# Mutating a nanobody against ParE

The target is plasmid stabilization protein ParE from an unclassified Mesorhizobium.

Target sequence: MPRQRWRVRLTAAAERDVLGIVLWTAEHFGAEQARRYRATIFAALRDLDDGPDATGTRVRAELGRNLRSLHVARRGRRGRHIILFTTFDNARIEIVRILHDSRDLARHLPADRNEE

Starting nanobody, numbered sequentially along the chain: QVQLVESGGGLAKPGGSLRLSCVATGTISRFNIMGWYRQAPGKDRELVAEIANGGITNYADSVKGRFTISRDDAKNAVYLQMSDLKSEDTAVYYCNIQQFSWRGNILEDDDYWGQGTRVTVSS

Predicted starting complex, target first:
């Protein structure tokens, strides 16, 4: 069966999250490890290309309407970050934030997402 | 494709200063990290400094307080101001850009390197 291709894009906040994670990893674990972890994050982002129901995604209705998550630790890769994303009717996924899994996710999401 | 042209290397005395420049040609996405690495003979390439779009920086411990990285996005350029140079700073210095861009639905993840500029610090 042909699969619908989804358009995946990052918000400015999610872009800043990725850059911050890469720089922090380079500072604490070295540039080579940072490049490997960058690849891990992006592998998870590419898995959403087939849609918001990719293996490992979770509906996160408690955090916002149409909000879902995907942990980057998948397919044998290691990591401690969660990709938070929304879906839209026109086969579009928007990456809202990429946050460490120890964080209170609700406190790092835009407040107005739940009121729209 | 992105091509990187470094300049500004040369010979310095201990305590001296040099300023490295790197100009990128081609299309640079806003989603990037620019940086400087160095490699001394017989050693692995090591990060010296990097600066993300948006201004977040990272410095190797060995250069903190002596080196400053900056970028000029209008010129697609990254700079390394090196002050209080030491003999252990002797190396070939490489400009690096890590960038990410979307082509249709395909995420492209690129890592570009310059040819290097030599810095020699000796009395």
């Amino acid at each position: 069966m042909p699969r619908q291709r989804w358009r995946v894009r990052l918000t400015a906040a999610a872009e800043r999250d990725v850059l911050g994670i890469v720089l922090w990893t380079a500072e604490h674990f070295g540039a080579e490890q940072a490049r490997r972890y960058r690849a891990t994050i992006f592998a998870a982002l590419r898995d959403l290309d087939d849609g918001p129901d990719a293996t490992g995604t979770r509906v996160r209705a408690e955090l916002g309407r149409n909000l879902r998550s995907l942990h980057v630790a998948r397919r044998g890769r290691r990591g401690r970050h969660i990709i938070l994303f929304t879906t839209f009717d026109n086969a579009r996924i928007e990456i809202v934030r990429i946050l460490h899994d120890s964080r209170d996710l609700a406190r790092h999401l835009p407040a107005d997402r739940n009121e729209e | 494709q992105v091509q990187l042209v470094e300049s500004g290397g040369g010979l310095a005395k201990p305590g001296g200063s040099l300023r490295l420049s790197c100009v990128a040609t081609g299309t640079i996405s806003r989603f990037n990290i620019m940086g400087w690495y160095r490699q001394a003979p017989g050693k692995d390439r090591e990060l010296v400094a990097e600066i993300a779009n948006g201004g977040i920086t990272n410095y190797a411990d060995s250069v903190k307080g002596r080196f400053t990285i900056s970028r000029d996005d209008a010129k697609n350029a990254v700079y390394l101001q090196m002050s209080d140079l030491k003999s252990e700073d002797t190396a070939v210095y490489y400009c690096n850009i890590q960038q990410f861009s979307w082509r249709g639905n395909i995420l492209e993840d690129d890592d570009y390197w310059g040819q290097g500029t030599r810095v020699t610090v000796s009395s």

All structures here are predicted, and every effect on binding is computed from those models rather than measured.

## Design 1: R30D and F100Q

With R30D in CDR1 and F100Q in CDR3, the nanobody is predicted to bind much more weakly than the starting design. Its Arg30 has no consistent partner at this stage, whereas Phe100 rests against target Arg38 and Phe42. Trading that ring for a polar amide plausibly removes useful packing, but the mutant cannot be placed reliably on the target, and the two effects cannot be separated.

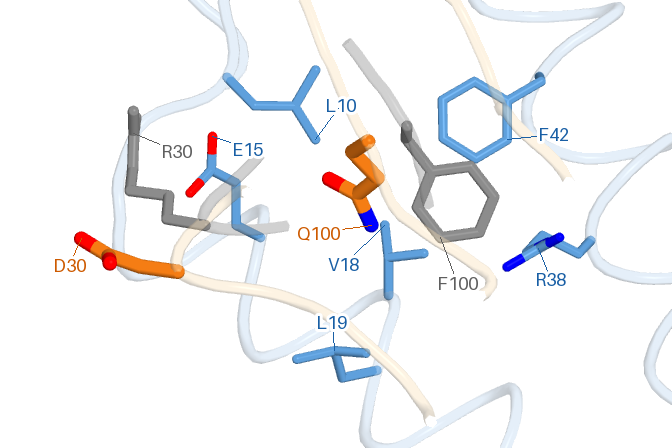
R30D and F100Q near target Glu15, Arg38 and Phe42, with old side chains gray, new ones orange and target residues blue. Here and below, any dashes link polar atoms that lie close in one sampled model; a bond that most other predictions lack is treated as absent in the text.

## Design 2: F100Y

F100Y alone gives much weaker predicted binding than the start, which is still the running best. Tyrosine keeps the ring that meets target Arg38 and Phe42, yet no trustworthy complex emerges. One reading is that this site has no room or hydrogen-bond partner for the added hydroxyl.

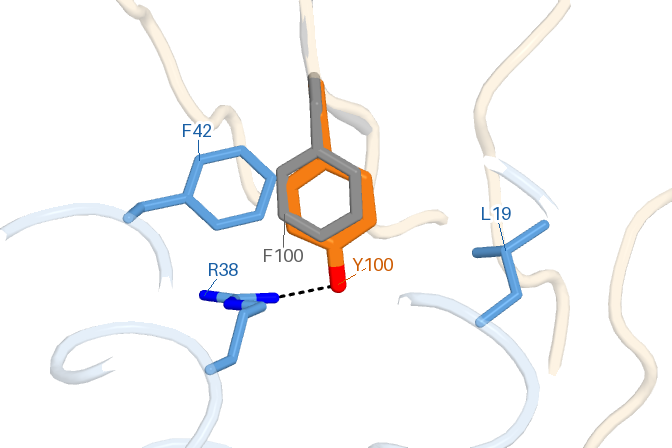
F100Y beside target Leu19, Arg38 and Phe42.

## Design 3: N58F

The CDR2 mutation N58F is predicted to weaken binding. Asn58 lies against target Leu23 and Glu27, while phenylalanine keeps only Glu27. Binder Glu50 also loses Leu23, although framework Leu47 picks up target Ala31. A hydrophobic ring beside a carboxylate, with less packing on the leucine, looks like a poor exchange.

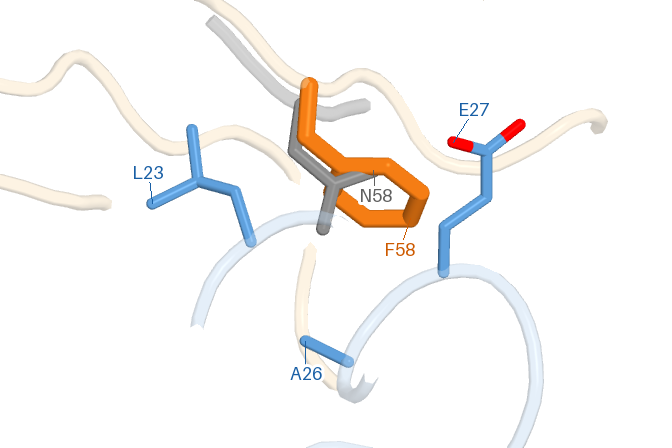
N58F with target Leu23, Ala26 and Glu27.

## Design 4: N32T and Q98D

Combining N32T in CDR1 with Q98D in CDR3 yields a design predicted to bind far more weakly. Asn32 only grazes target Leu19, but Gln98 lies against target Arg35 and Arg38 and hydrogen-bonds to the latter. Aspartate has a suitable charge for those arginines, yet may be too short to replace glutamine. That remains a guess, with two changes and no dependable model of the complex.

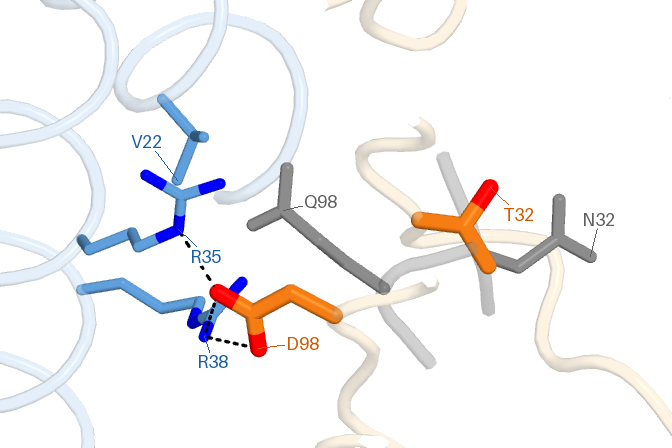
N32T and Q98D with target Val22, Arg35 and Arg38.

## Design 5: E50V

Predicted binding becomes much weaker with E50V in CDR2. Glu50 touches target Leu23, so a hydrophobic replacement sounds reasonable, but the mutant finds no convincing placement. Short, branched valine may lack glutamate's reach, though that contact hardly explains so large a loss.

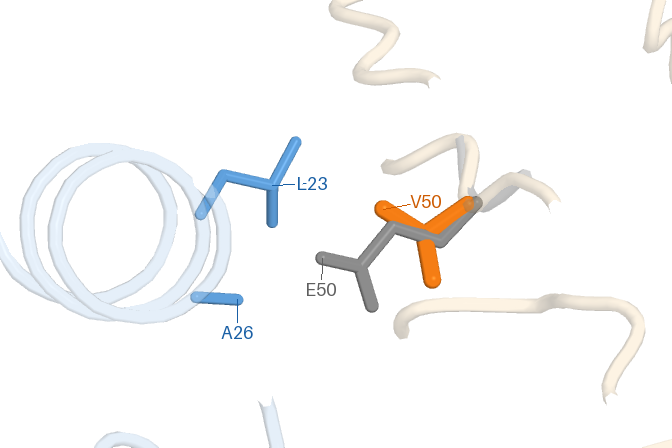
E50V laid onto the earlier design's pose, beside target Leu23 and Ala26.

## Design 6: A52N and N53L

The adjacent CDR2 mutations A52N and N53L are together predicted to make binding much weaker. Ala52 sits against target Leu19 and Leu23, while Asn53 just brushes Leu19. A larger, polar residue at 52 probably fits badly between the leucines, but the mutant's orientation is uncertain and N53L may contribute.

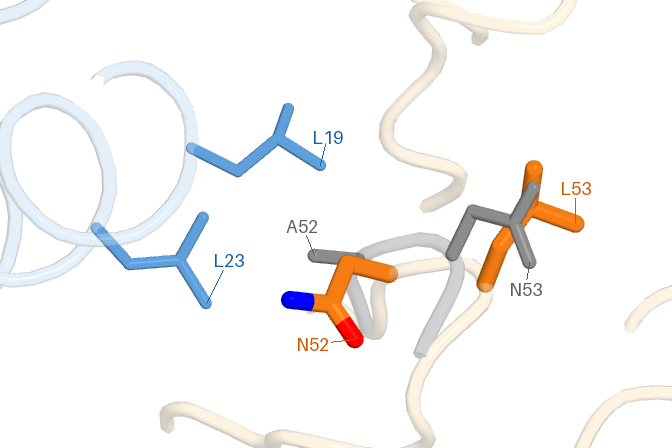
A52N and N53L laid onto the earlier design's pose, near target Leu19 and Leu23.

## Design 7: I56M

With I56M in CDR2, the nanobody is predicted to bind more tightly than the start. Ile56 contacts target Leu23, whereas methionine reaches Leu19 and Gly20 on the same helix. Glycine leaves an open spot on a helix surface, which a long, flexible, nonpolar side chain may cover well. Binder Gln98 loses its packing against target Arg38, but I56M carries forward in the new running best.

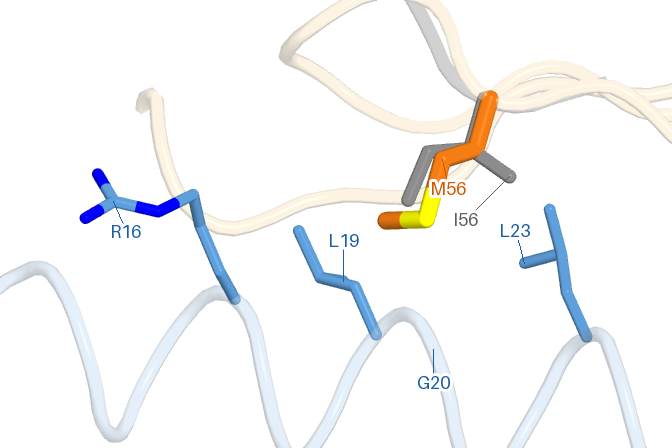
I56M alongside target Arg16, Leu19, Gly20 and Leu23.

## Design 8: F100Y on the Met56 background

Added to the running best, F100Y is predicted to bind much more weakly. Either ring contacts target Leu19, Arg38 and Phe42, so the visible losses lie elsewhere. Binder Tyr37 and Asn96 lose their hydrogen bonds to target Arg35, and the Leu107 backbone loses its bond to target Arg46. Accommodating the hydroxyl may nudge the nanobody enough to strain distant contacts.

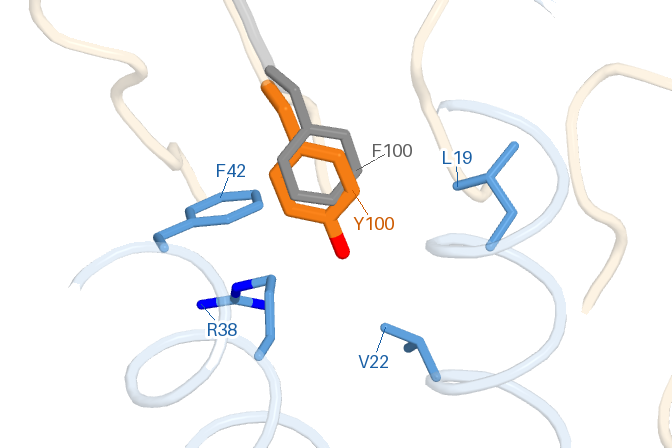
F100Y among target Leu19, Val22, Arg38 and Phe42.

## Design 9: F31I and W102Y

F31I in CDR1 and W102Y in CDR3 together give tighter predicted binding. Ile31 keeps the phenylalanine's contacts with target Glu15, Val18 and Leu19 but gives up Leu10. Trp102 lies along the target strand from Val8 to Leu10, while Tyr102 rests on Arg9 and hydrogen-bonds to the Leu10 backbone.

Around target Arg38, binder Gln98 trades its hydrogen bond for packing, and the Gln99 backbone gains a bond. Both mutated residues originally touch Leu10, so smaller side chains may let the two loops settle together, though neither mutation can be credited alone. Both join Met56 in the running best.

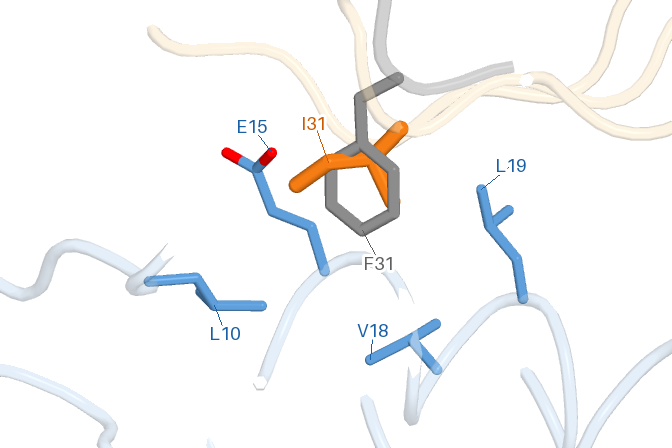
F31I with target Leu10, Glu15, Val18 and Leu19.

## Design 10: T57I and D109Q

Predicted binding is essentially unchanged by T57I in CDR2 plus D109Q in CDR3. Position 57 only skims target Leu23 with either residue. Gln109 gives up the aspartate's salt bridge to target Arg38 but lies against Arg38, Ala39 and Phe42, and binder Gln98 regains its hydrogen bond to Arg38. The gains may offset the lost charge pair. Neither mutation is kept.

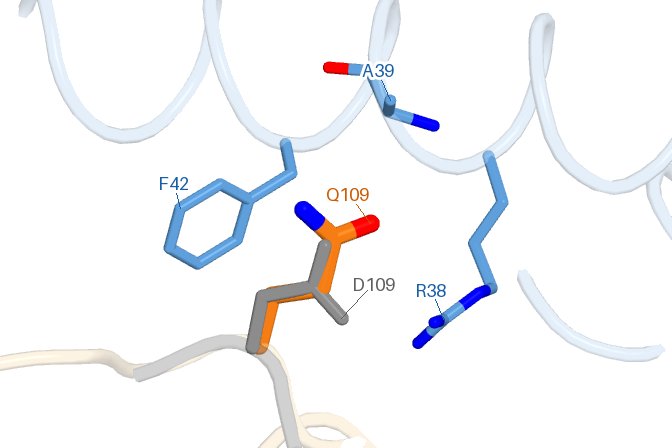
D109Q beside target Arg38, Ala39 and Phe42.

## Design 11: Y102F

The Y102F design is predicted to bind more weakly than the running best. Without its hydroxyl, the ring loses the bond to the target Leu10 backbone and shifts its packing from Arg9 to Leu10 and Phe42. The backbones of binder Gln99 and Asp110 also let go of target Arg38. This single change suggests that the hydroxyl helps hold CDR3 in position.

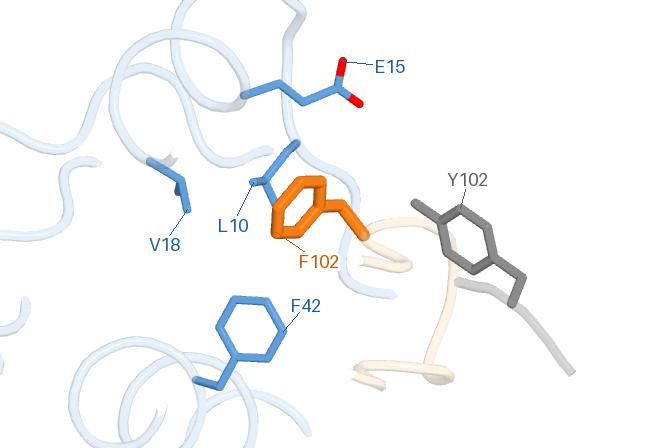
Y102F near target Leu10, Glu15, Val18 and Phe42, with the old binder laid onto the new pose.

## Design 12: I33L and N96K

Pairing I33L in CDR1 with N96K in CDR3 leads to far weaker predicted binding. Leu33 touches target Leu19, Val22 and Leu23 as isoleucine does, but Lys96 loses the asparagine's hydrogen bond to target Arg35 and finds no stable partner. The nanobody shifts, and its Ile31 leaves target Glu15, Val18 and Leu19. Repulsion between lysine and arginine is a likely cause, although leucine's different shape could also matter.

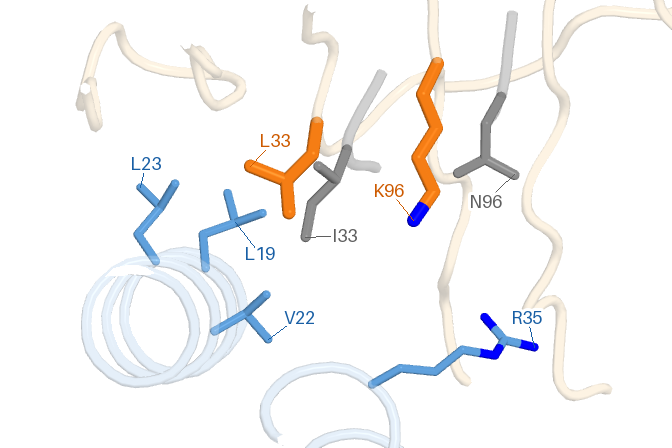
I33L and N96K with target Leu19, Val22, Leu23 and Arg35.

## Design 13: L107F

L107F in CDR3 makes the nanobody bind more weakly in the prediction. Both side chains reach target Phe42 and Leu45, but phenylalanine costs this position its backbone hydrogen bond to target Arg46. Binder Asn105 also leaves target Arg7, and Gln99 loses its backbone bond to Arg38. The bulkier ring seems to displace the loop.

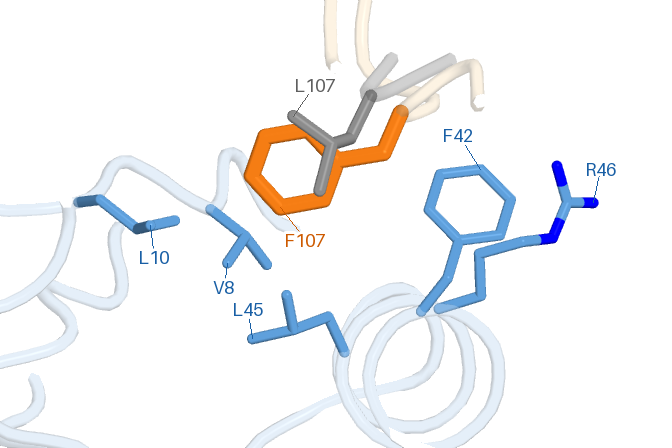
L107F among target Val8, Leu10, Phe42, Leu45 and Arg46.

## Design 14: R30Y

Much weaker binding is predicted for R30Y in CDR1. Although Arg30 has no consistent contact in the starting design, in the running best it lies against target Glu15 and forms a salt bridge with it. Neutral tyrosine scarcely reaches that glutamate, and neighboring binder Ile31 loses target Val18. The charge pair probably secures this edge of the interface.

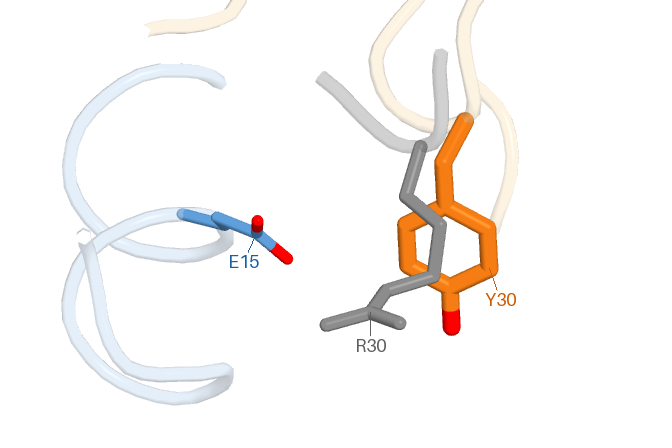
R30Y beside target Glu15.

## Design 15: I31V and Y102G

With I31V and Y102G, the design is expected to bind much more weakly. Val31 retains target Glu15 and Leu19 but no longer reaches Val18. Gly102 makes a backbone-to-backbone hydrogen bond with target Leu10, yet has no ring to lay against Arg9. Reduced packing and a floppier CDR3 could both contribute.

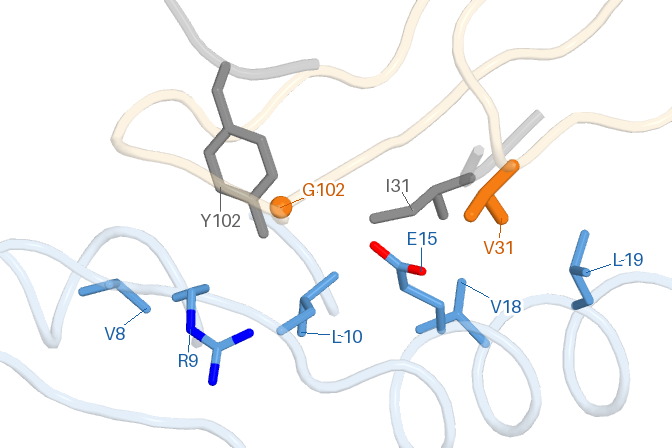
I31V and Y102G with target Arg9, Leu10, Glu15, Val18 and Leu19.

## Design 16: I33W and L107V

I33W together with L107V is predicted to weaken binding greatly, and no reliable complex is obtained. Tryptophan may be too large for the space Ile33 fills against target Leu19, Val22 and Leu23. Valine may fall short of target Phe42 and Leu45, which Leu107 reaches. Either change, or both, could be responsible.

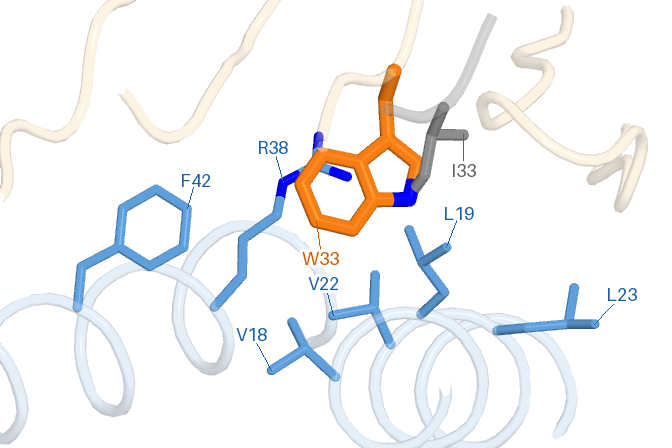
I33W near target Leu19, Val22, Leu23, Arg38 and Phe42.

## The overall best: F31I, I56M and W102Y

Design 9, which includes the mutation from design 7, is the overall best. It is predicted to bind much more tightly than the starting nanobody, and its interface is modelled with confidence.

Final sequence: QVQLVESGGGLAKPGGSLRLSCVATGTISRINIMGWYRQAPGKDRELVAEIANGGMTNYADSVKGRFTISRDDAKNAVYLQMSDLKSEDTAVYYCNIQQFSYRGNILEDDDYWGQGTRVTVSS

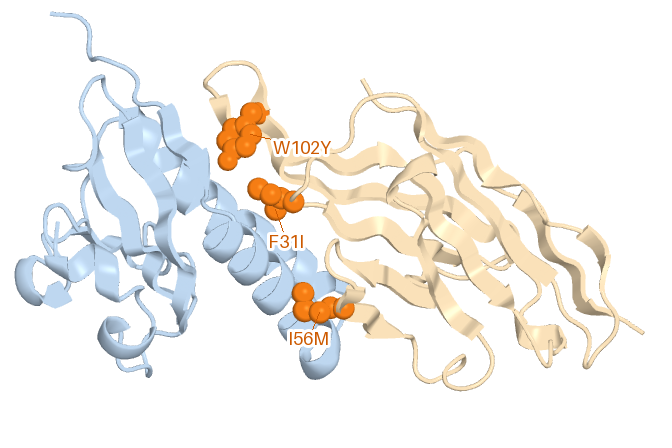
The whole final complex, with the target pale blue, the binder pale orange and the side chains changed by F31I, I56M and W102Y as orange spheres.

## What this target wants from a binder

The predictions favor modestly sized nonpolar side chains over the target helix carrying Val18, Leu19, Val22 and Leu23. The binder supplies Ile31, Ile33, a small Ala52 and a flexible Met56, which spans target Leu19, Gly20 and Leu23 in the final model. On the helix bearing target Phe42 and Leu45, they favor binder Phe100 and Leu107.

Polar partners surround this core. Binder Arg30 pairs with target Glu15, and Tyr102 bonds to the target Leu10 backbone. Target Arg35 is met by binder Tyr37, Asn96 and Asp111, and target Arg38 by Gln98, Asp109 and the CDR3 backbone. Glutamine appears tolerable at 109, at least alongside T57I.

The single mutations argue against adding a hydroxyl at binder position 100 or removing it at 102, against phenylalanine at 58 or 107, and against valine at 50 or tyrosine at 30. Less certainly, the paired mutations discourage positive charge at 96, a shorter residue at 98, extra bulk at 33 or 52, and trimming 31 and 102 further. The models favor side chains that fit locally while leaving the surrounding contacts intact.